# Fitting a minibinder to a Streptomyces EF-hand protein

A surface that mixes nonpolar patches with charged side chains poses a chemical problem: a binder has to cover the patches without stranding the charges away from water or a partner. This site, on an EF-hand domain-containing protein from Streptomyces, presented a tryptophan and a proline among aspartates, arginines and stretches of loop.

Target sequence: MSQTFLERKIARCFDLLDRNSDGDLSRDDCVALARAAADASGFAAESADARRVHDAYIRLWEVLLAPMDSDGNGRISRDEYVTAVTGLSADPDGYADSLGVAVDAFVEAGDADRDGRLSQPEFWALYRATFPSLGREEIVDAFRHLDRNGDGHLTRQELSQSIREYLLSEDVNAPGNWFLGRVDI

Starting minibinder, 93 residues: MLEDFRPSLREAFLLARRYSGEVDEGEYEEVEALLEGDDDAAAEFIVSVKRGVRRVLEANGGGDPEAVSRQVARVWRRQRRRLRRRVAAARAQ

Backbone model:
Amino acid sequence: MSQTFLERKIARCFDLLDRNSDGDLSRDDCVALARAAADASGFAAESADARRVHDAYIRLWEVLLAPMDSDGNGRISRDEYVTAVTGLSADPDGYADSLGVAVDAFVEAGDADRDGRLSQPEFWALYRATFPSLGREEIVDAFRHLDRNGDGHLTRQELSQSIREYLLSEDVNAPGNWFLGRVDI
Amino acid sequence: MLEDFRPSLREAFLLARRYSGEVDEGEYEEVEALLEGDDDAAAEFIVSVKRGVRRVLEANGGGDPEAVSRQVARVWRRQRRRLRRRVAAARAQ
Repeated sequence: MSQTFLERKIARCFDLLDRNSDGDLSRDDCVALARAAADASGFAAESADARRVHDAYIRLWEVLLAPMDSDGNGRISRDEYVTAVTGLSADPDGYADSLGVAVDAFVEAGDADRDGRLSQPEFWALYRATFPSLGREEIVDAFRHLDRNGDGHLTRQELSQSIREYLLSEDVNAPGNWFLGRVDI
Repeated sequence: MLEDFRPSLREAFLLARRYSGEVDEGEYEEVEALLEGDDDAAAEFIVSVKRGVRRVLEANGGGDPEAVSRQVARVWRRQRRRLRRRVAAARAQ
């Protein structure tokens, strides 16, 4: 069966997170992402800020991702990921708690001045570290669309809404569809 | 440098200047020139300056304004030195 619009977005998210293209996501991948994001934000290794980023990404693994590992082998395949995230849209109450850890990880990693928002340079640094295969213009376009009031910052609420729209919604007109750059409709 | 980053660079500069007059327009102009065409360096500089100034303010609270001024100037100059080295290394290749 052909993929729905939502399934294509979810699969794209997996493919961008799978930085070494080995077809799986693991706890070690989350640790590596945390380290890359902390470095890009200028948090010194062994600093309190770097530890907070690490812990937030471990929570992302434990709360959201690890439960997707249906065969218990410590790795999440592309198909397991797409099936599990697609199933989250059917349980909106459980979903809010689960995706909150992803939002928390991004905010913890990218909000270098701890004002509760991501400036465009913070967003750039975070995206370059997290999604190295995204093109330069894709990152610029994502920020422009997600910054709904045009003030040059993304609030935690705007980021949360964009992640929900990207991973849960079939609405082709949602601004959150730009979360990982342009998506062909 | 991306045009989208220029307002954020100005914000970082004004933040540092609020606490240290040693961070003046000449410093801004030099950094802007050094960042030309290097978006990753621009993001790194802006993020590091804002974070460094925040750290100084947290560590000193409402403490001695002259100590805050010196520490903020040191944040800016450290990042400018890193930037100068990056540009020098790129030219040597």

The binder approached with helices 1 and 3. Its F5 and A43 lay against target P121 and W124, while its D4, D39 and D40 paired with target arginines, and its R51 and R55 with target D49. All structures and binding effects here were predictions from computer-built complexes, with nothing measured. Each candidate was made from, and compared with, the best design so far, called the incumbent.

## F5L + Q79A

The candidate carrying F5L + Q79A ranked far worse. Binder F5, in helix 1, had rested on target Q120, P121 and W124, whereas Q79, in helix 4, had no regular partner. The new complex could not be modelled reliably. Losing the aromatic ring may have mattered in this setting, but neither replacement was isolated.

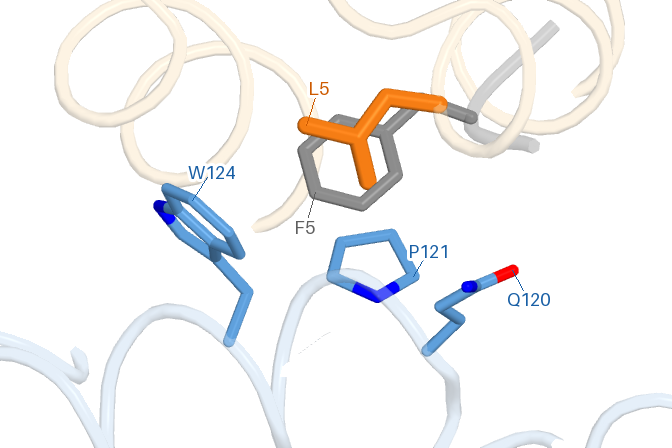
F5L beside target Q120, P121 and W124, with the old side chain gray, the new one orange and target residues blue. The close-ups each come from a single predicted structure, whose polar contacts are dashed; the description keeps to bonds found in a majority of the models.

## A43G

On its own, A43G was predicted to diminish binding greatly. The alanine methyl in binder helix 3 had fitted against target P121 and W124, and without it no dependable pose emerged. Glycine probably removed useful packing and may also have loosened the helix.

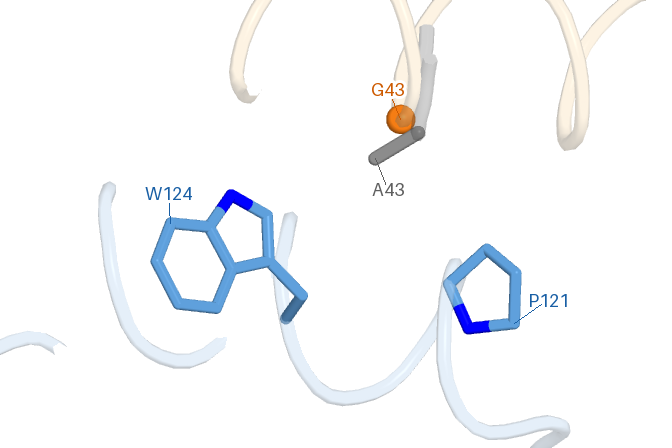
A43G beside target P121 and W124.

## A43I + R54E

Together, A43I + R54E were expected to hurt badly. Isoleucine added bulk where binder A43 had met target P121 and W124. Glutamate reversed the charge of binder R54, which had hydrogen-bonded to the backbone of target D113. Crowding and repulsion were both plausible, although the binder's placement was too uncertain to show either.

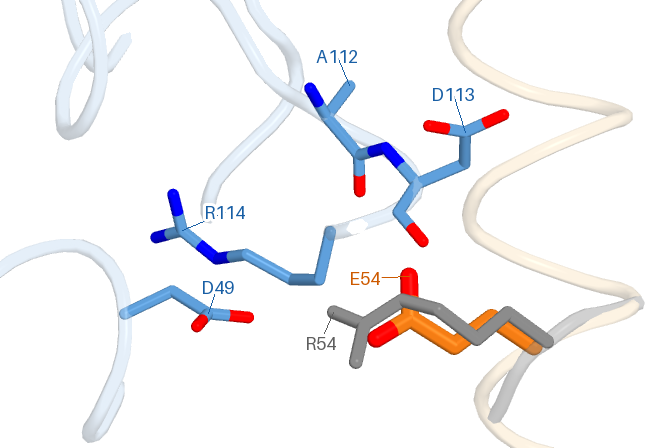
R54E, overlaid on the incumbent's pose, with target D49, A112, D113 and R114.

## L2G + D39N + R55S

L2G + D39N + R55S ranked much worse. Binder L2 and D39 had touched target W124, and binder D39 and R55 had formed salt bridges with target R136 and D49, respectively. Removing a nonpolar side chain and two charges at once left no trustworthy pose and no single culprit.

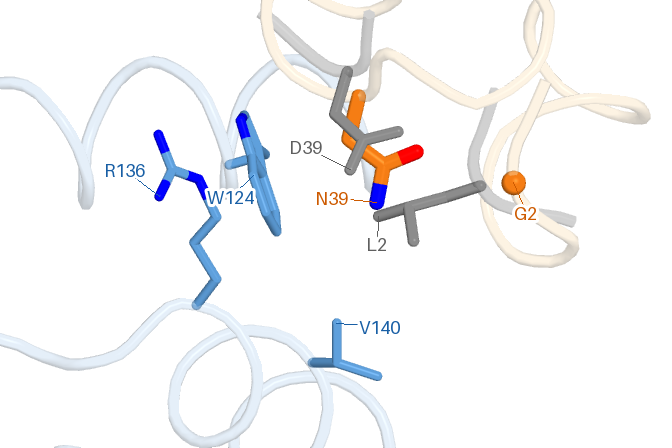
D39N and L2G near target W124, R136 and V140.

## S8K + D39F + R54D

With S8K + D39F + R54D, the candidate was expected to be a far weaker binder. Lysine put a long, charged chain where binder S8 had met target P121. Phenylalanine could not keep the salt bridge to target R136, and aspartate placed an acid at the position facing target D113. Any of these could have contributed, as the binding geometry remained unresolved.

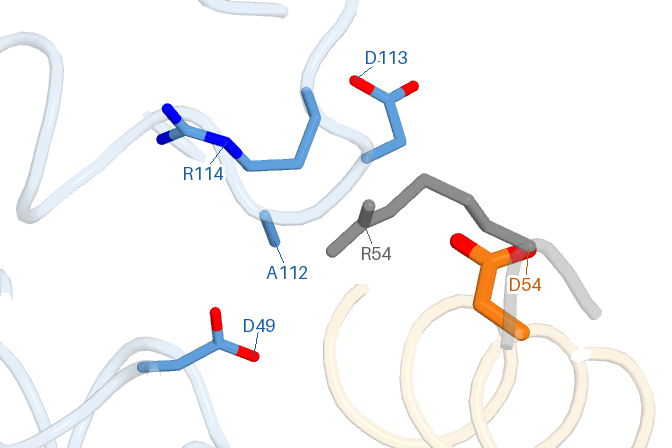
R54D near target D49, A112, D113 and R114.

## D39T + D40E + R51E

A large loss of binding was predicted for D39T + D40E + R51E. The original residues had paired with target R136, R128 and D49, respectively, and binder D40 had also hydrogen-bonded to target W124. One charge was removed, one extended and one reversed, which may have upset that network. No reliable complex was available to check.

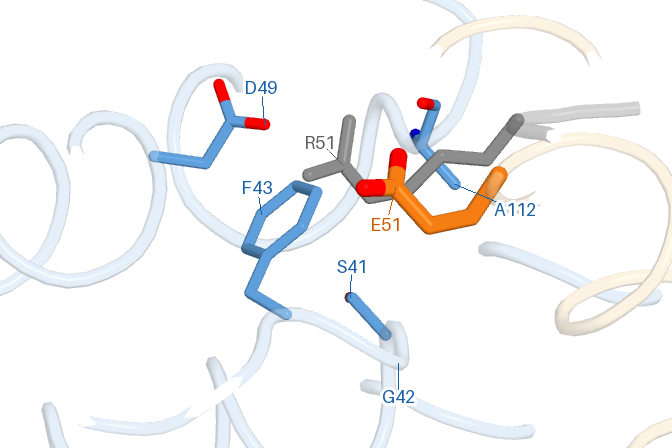
R51E with target S41, G42, F43, D49 and A112.

## D40K + R54L

D40K + R54L ranked far worse, leaving the starting design as the incumbent. Lysine put a positive charge where binder D40 had paired with target R128, and leucine's side chain could not donate a hydrogen bond to target D113. Both looked like poor matches, though the pose was again uncertain.

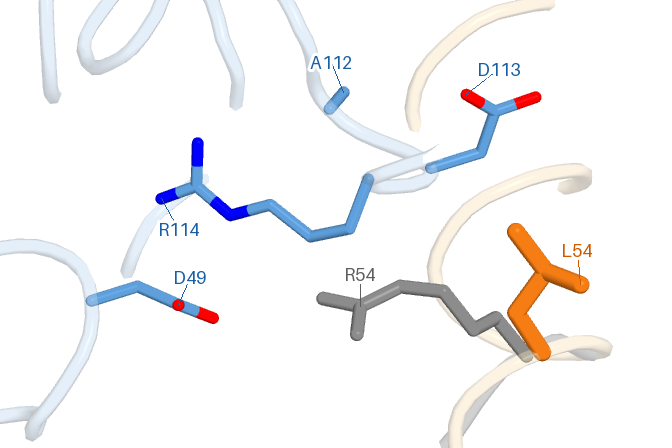
R54L, overlaid on the incumbent's pose, with target D49, A112, D113 and R114.

## D4M + E27Q

D4M + E27Q was predicted to boost binding, and both replacements were carried forward. In binder helix 1, methionine gave up a salt bridge to target R144, stayed against Q120 and reached the nonpolar V140. Binder position 27, in helix 2, had no consistent contact before or after. Elsewhere, binder R51 left target A112 and binder R55 lost target D49. The new hydrophobic packing may have outweighed these losses, but E27Q could also have contributed.

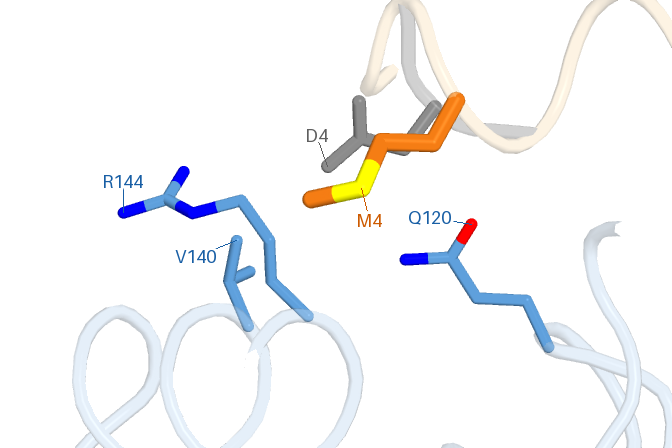
D4M among target Q120, V140 and R144.

## L2R + A43V

The pair L2R + A43V was expected to hurt. Binder L2, in the opening loop, had lain against target W124 and R136, and arginine held neither. Valine still met target P121 and W124, but binder D39 lost its salt bridge to target R136 and binder V47 left target E122. The extra bulk may have shifted helix 3.

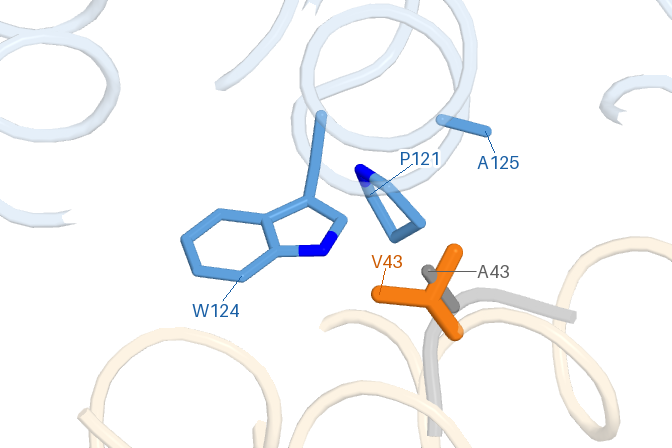
A43V beside target P121, W124 and A125.

## L2E

L2E alone ranked worse. Glutamate lost leucine's contacts with target W124 and R136 and formed no lasting salt bridge in exchange. Since side chains of both charges had now disengaged here, the position appeared to prefer nonpolar packing.

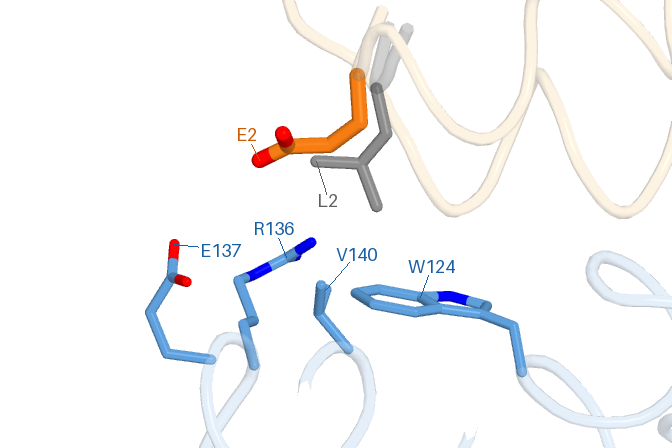
L2E near target W124, R136, E137 and V140.

## M4I + E44W

The M4I + E44W candidate was expected to be a stronger binder and became the incumbent. Isoleucine only grazed target Q120 and V140, where methionine had packed. In binder helix 3, E44 had lacked a regular partner, while tryptophan brushed target D39, A40 and G42. Binder R51 returned to target A112, and binder R54 traded a salt bridge with target D49 for one with D113, leaving the like-charged R114. Binder R55 regained target D49. This rearrangement may have mattered more than the light direct contacts.

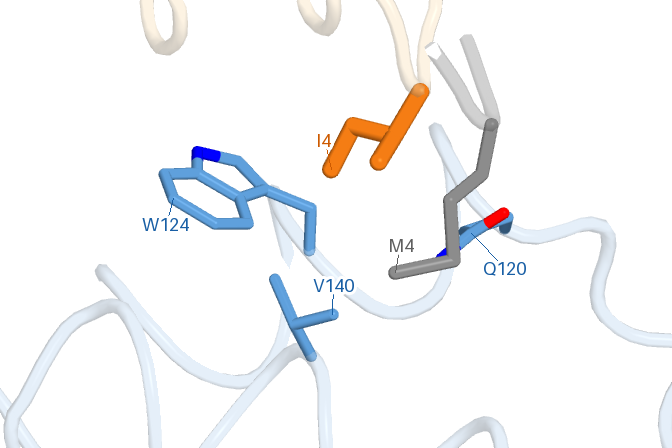
M4I with target Q120, W124 and V140.

## F5Y

F5Y was predicted to diminish binding sharply. Tyrosine kept phenylalanine's contacts with target P121 and W124 but lost Q120. The only addition was a hydroxyl, which suggested that the ring's tip had little spare room or no partner for a polar group.

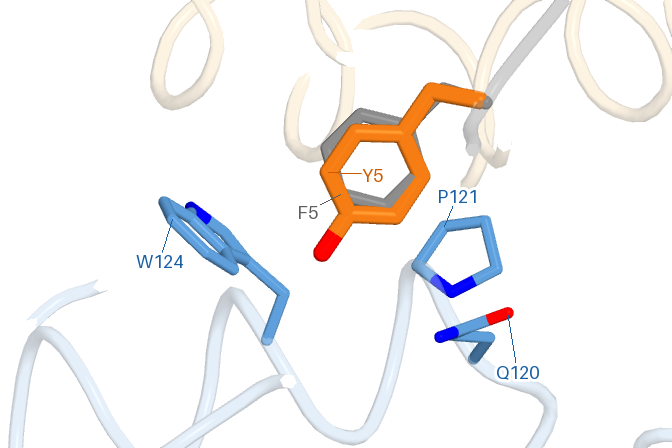
F5Y beside target Q120, P121 and W124.

## F5L

F5L by itself ranked better and was kept. Leucine preserved the packing against target Q120, P121 and W124, and binder W44 settled onto target G42. An aromatic ring was therefore apparently dispensable. The earlier candidate with F5L had also carried Q79A and lacked the replacements adopted since, so either difference could have explained the opposite outcome.

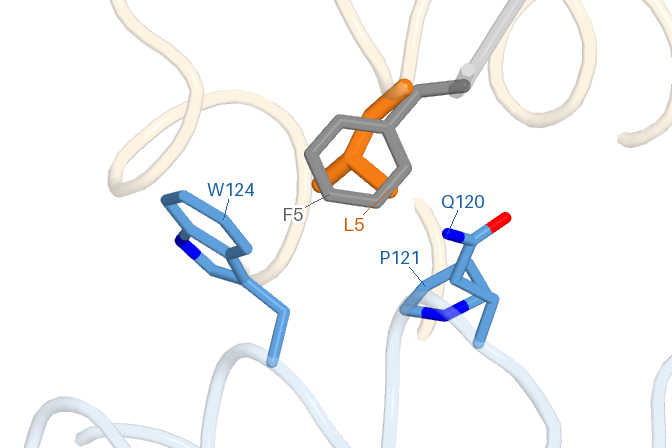
F5L beside target Q120, P121 and W124.

## S48G + R54E

S48G + R54E was expected to hurt greatly. In binder helix 3, glycine lost serine's faint touch on target G42. Glutamate remained against target D113 but lost arginine's salt bridge and backbone hydrogen bond, leaving two acids side by side. Binder W44 also came away from target D39, A40 and G42. Charge mismatch and a more flexible helix were both possible causes.

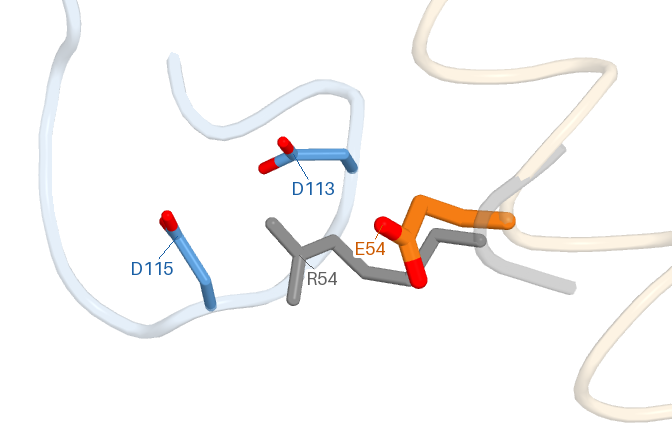
R54E near target D113 and D115.

## I4M + L5H + R55E

The combination I4M + L5H + R55E ranked far worse. Methionine lay on target W124 and V140, as isoleucine did in this incumbent. Histidine kept target P121 and W124 and added a hydrogen bond to Q120. At binder position 55, however, a salt bridge to target D49 became a meeting of like charges. Binder R51 switched from the backbone of target S41 and G42 to D49. The charge reversal seemed the likeliest cause.

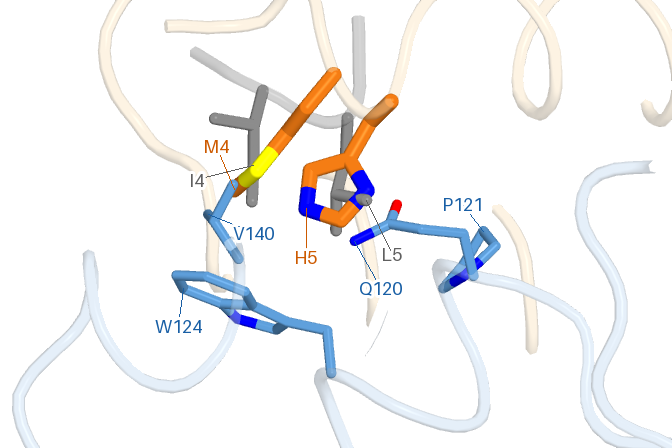
L5H and I4M with target Q120, P121, W124 and V140.

## A43M + R54H

A much weaker binder was expected from A43M + R54H. Methionine was probably too long for alanine's place against target P121 and W124. Histidine, shorter than arginine and mostly neutral, was unlikely to maintain the salt bridge to target D113. With no convincing pose, both explanations remained inferences.

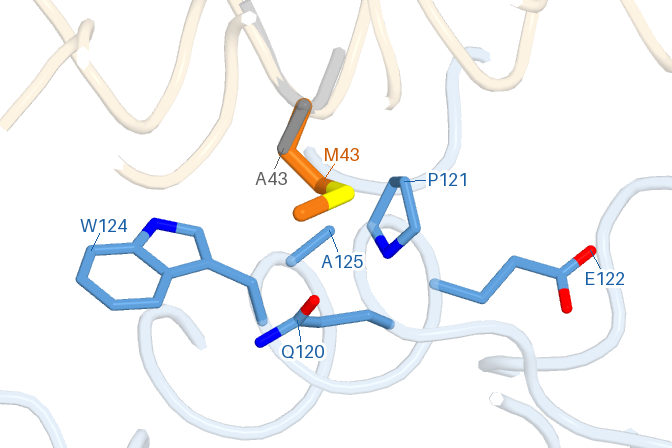
A43M, overlaid on the incumbent's pose, with target Q120, P121, E122, W124 and A125.

## V31L + W44M

V31L + W44M was predicted to diminish binding. Binder position 31, in helix 2, made no persistent contact in either form. Methionine retained target A40 but lost G42 and the hydrogen bond to the backbone of target D39, for which it lacked tryptophan's ring NH. Binder R86 also lost its salt bridge to that aspartate. These losses pointed toward W44M, without excluding an internal effect of V31L.

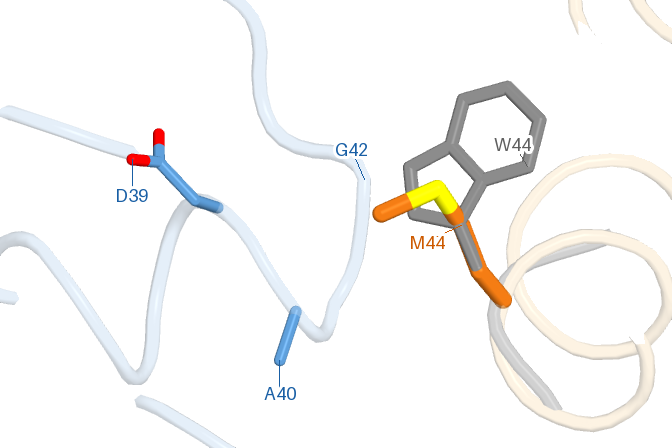
W44M beside target D39, A40 and G42.

## I4M + L5H + P7D

I4M + L5H + P7D was expected to help, and all three replacements were adopted. Methionine rested on target Q120 instead of W124 and V140, while binder L2 picked up target V140. Histidine hydrogen-bonded to target Q120 and stayed on W124, although both it and binder S8 left target P121. Binder position 7 had no stable contact, but removing proline may have steadied helix 1. The earlier candidate with I4M + L5H had carried R55E instead of P7D, so the contrast could have reflected harm from R55E, benefit from P7D, or both.

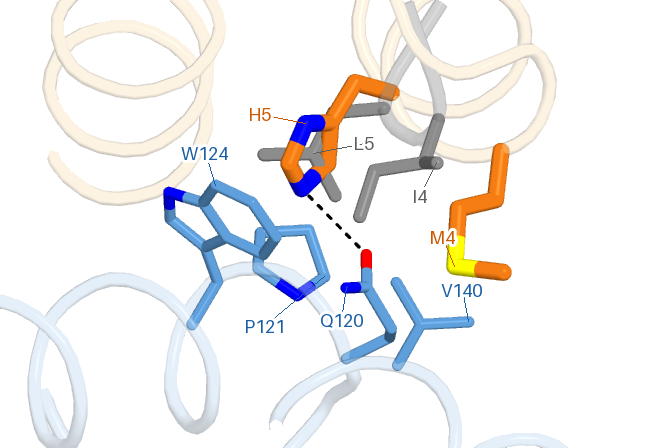
L5H and I4M with target Q120, P121, W124 and V140.

## D4M + F5H + P7D + E27Q + E44W

That candidate was the best overall. It differed from the start by D4M + F5H + P7D + E27Q + E44W, ranked far better, and had a confidently predicted interface.

Final sequence: MLEMHRDSLREAFLLARRYSGEVDEGQYEEVEALLEGDDDAAAWFIVSVKRGVRRVLEANGGGDPEAVSRQVARVWRRQRRRLRRRVAAARAQ

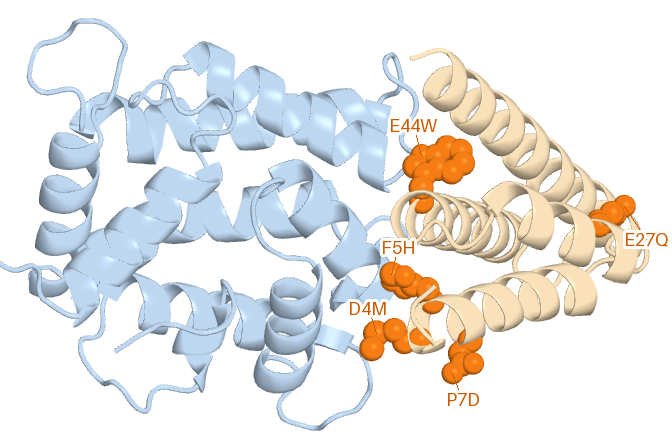
The whole final complex, with the target pale blue, the binder pale orange and side chains that differ from the start as orange spheres.

## What this target wants from a binder

The predictions favored close packing around target P121 and W124, supplied by binder L2, A43, I46 and V47. Alanine suited position 43: glycine ranked far worse, and every larger residue also lost ground, though always alongside another replacement. Position 4 suited a nonpolar chain, and position 5 accepted leucine or, in the right combination, a histidine bonded to target Q120.

Around this core, the predictions favored acids at binder positions 39 and 40, beside target W124, R128 and R136, and a tryptophan at 44 that could both pack and donate a hydrogen bond. They also favored keeping binder R51 against the target backbone at S41 and G42, and binder R54 and R55 opposite target D113 and D49.

The clearest things to avoid were a charge at binder position 2, tyrosine at 5 and glycine at 43. Replacing the interface arginines or aspartates of helix 3 was consistently disfavored too, although that evidence came entirely from combined replacements.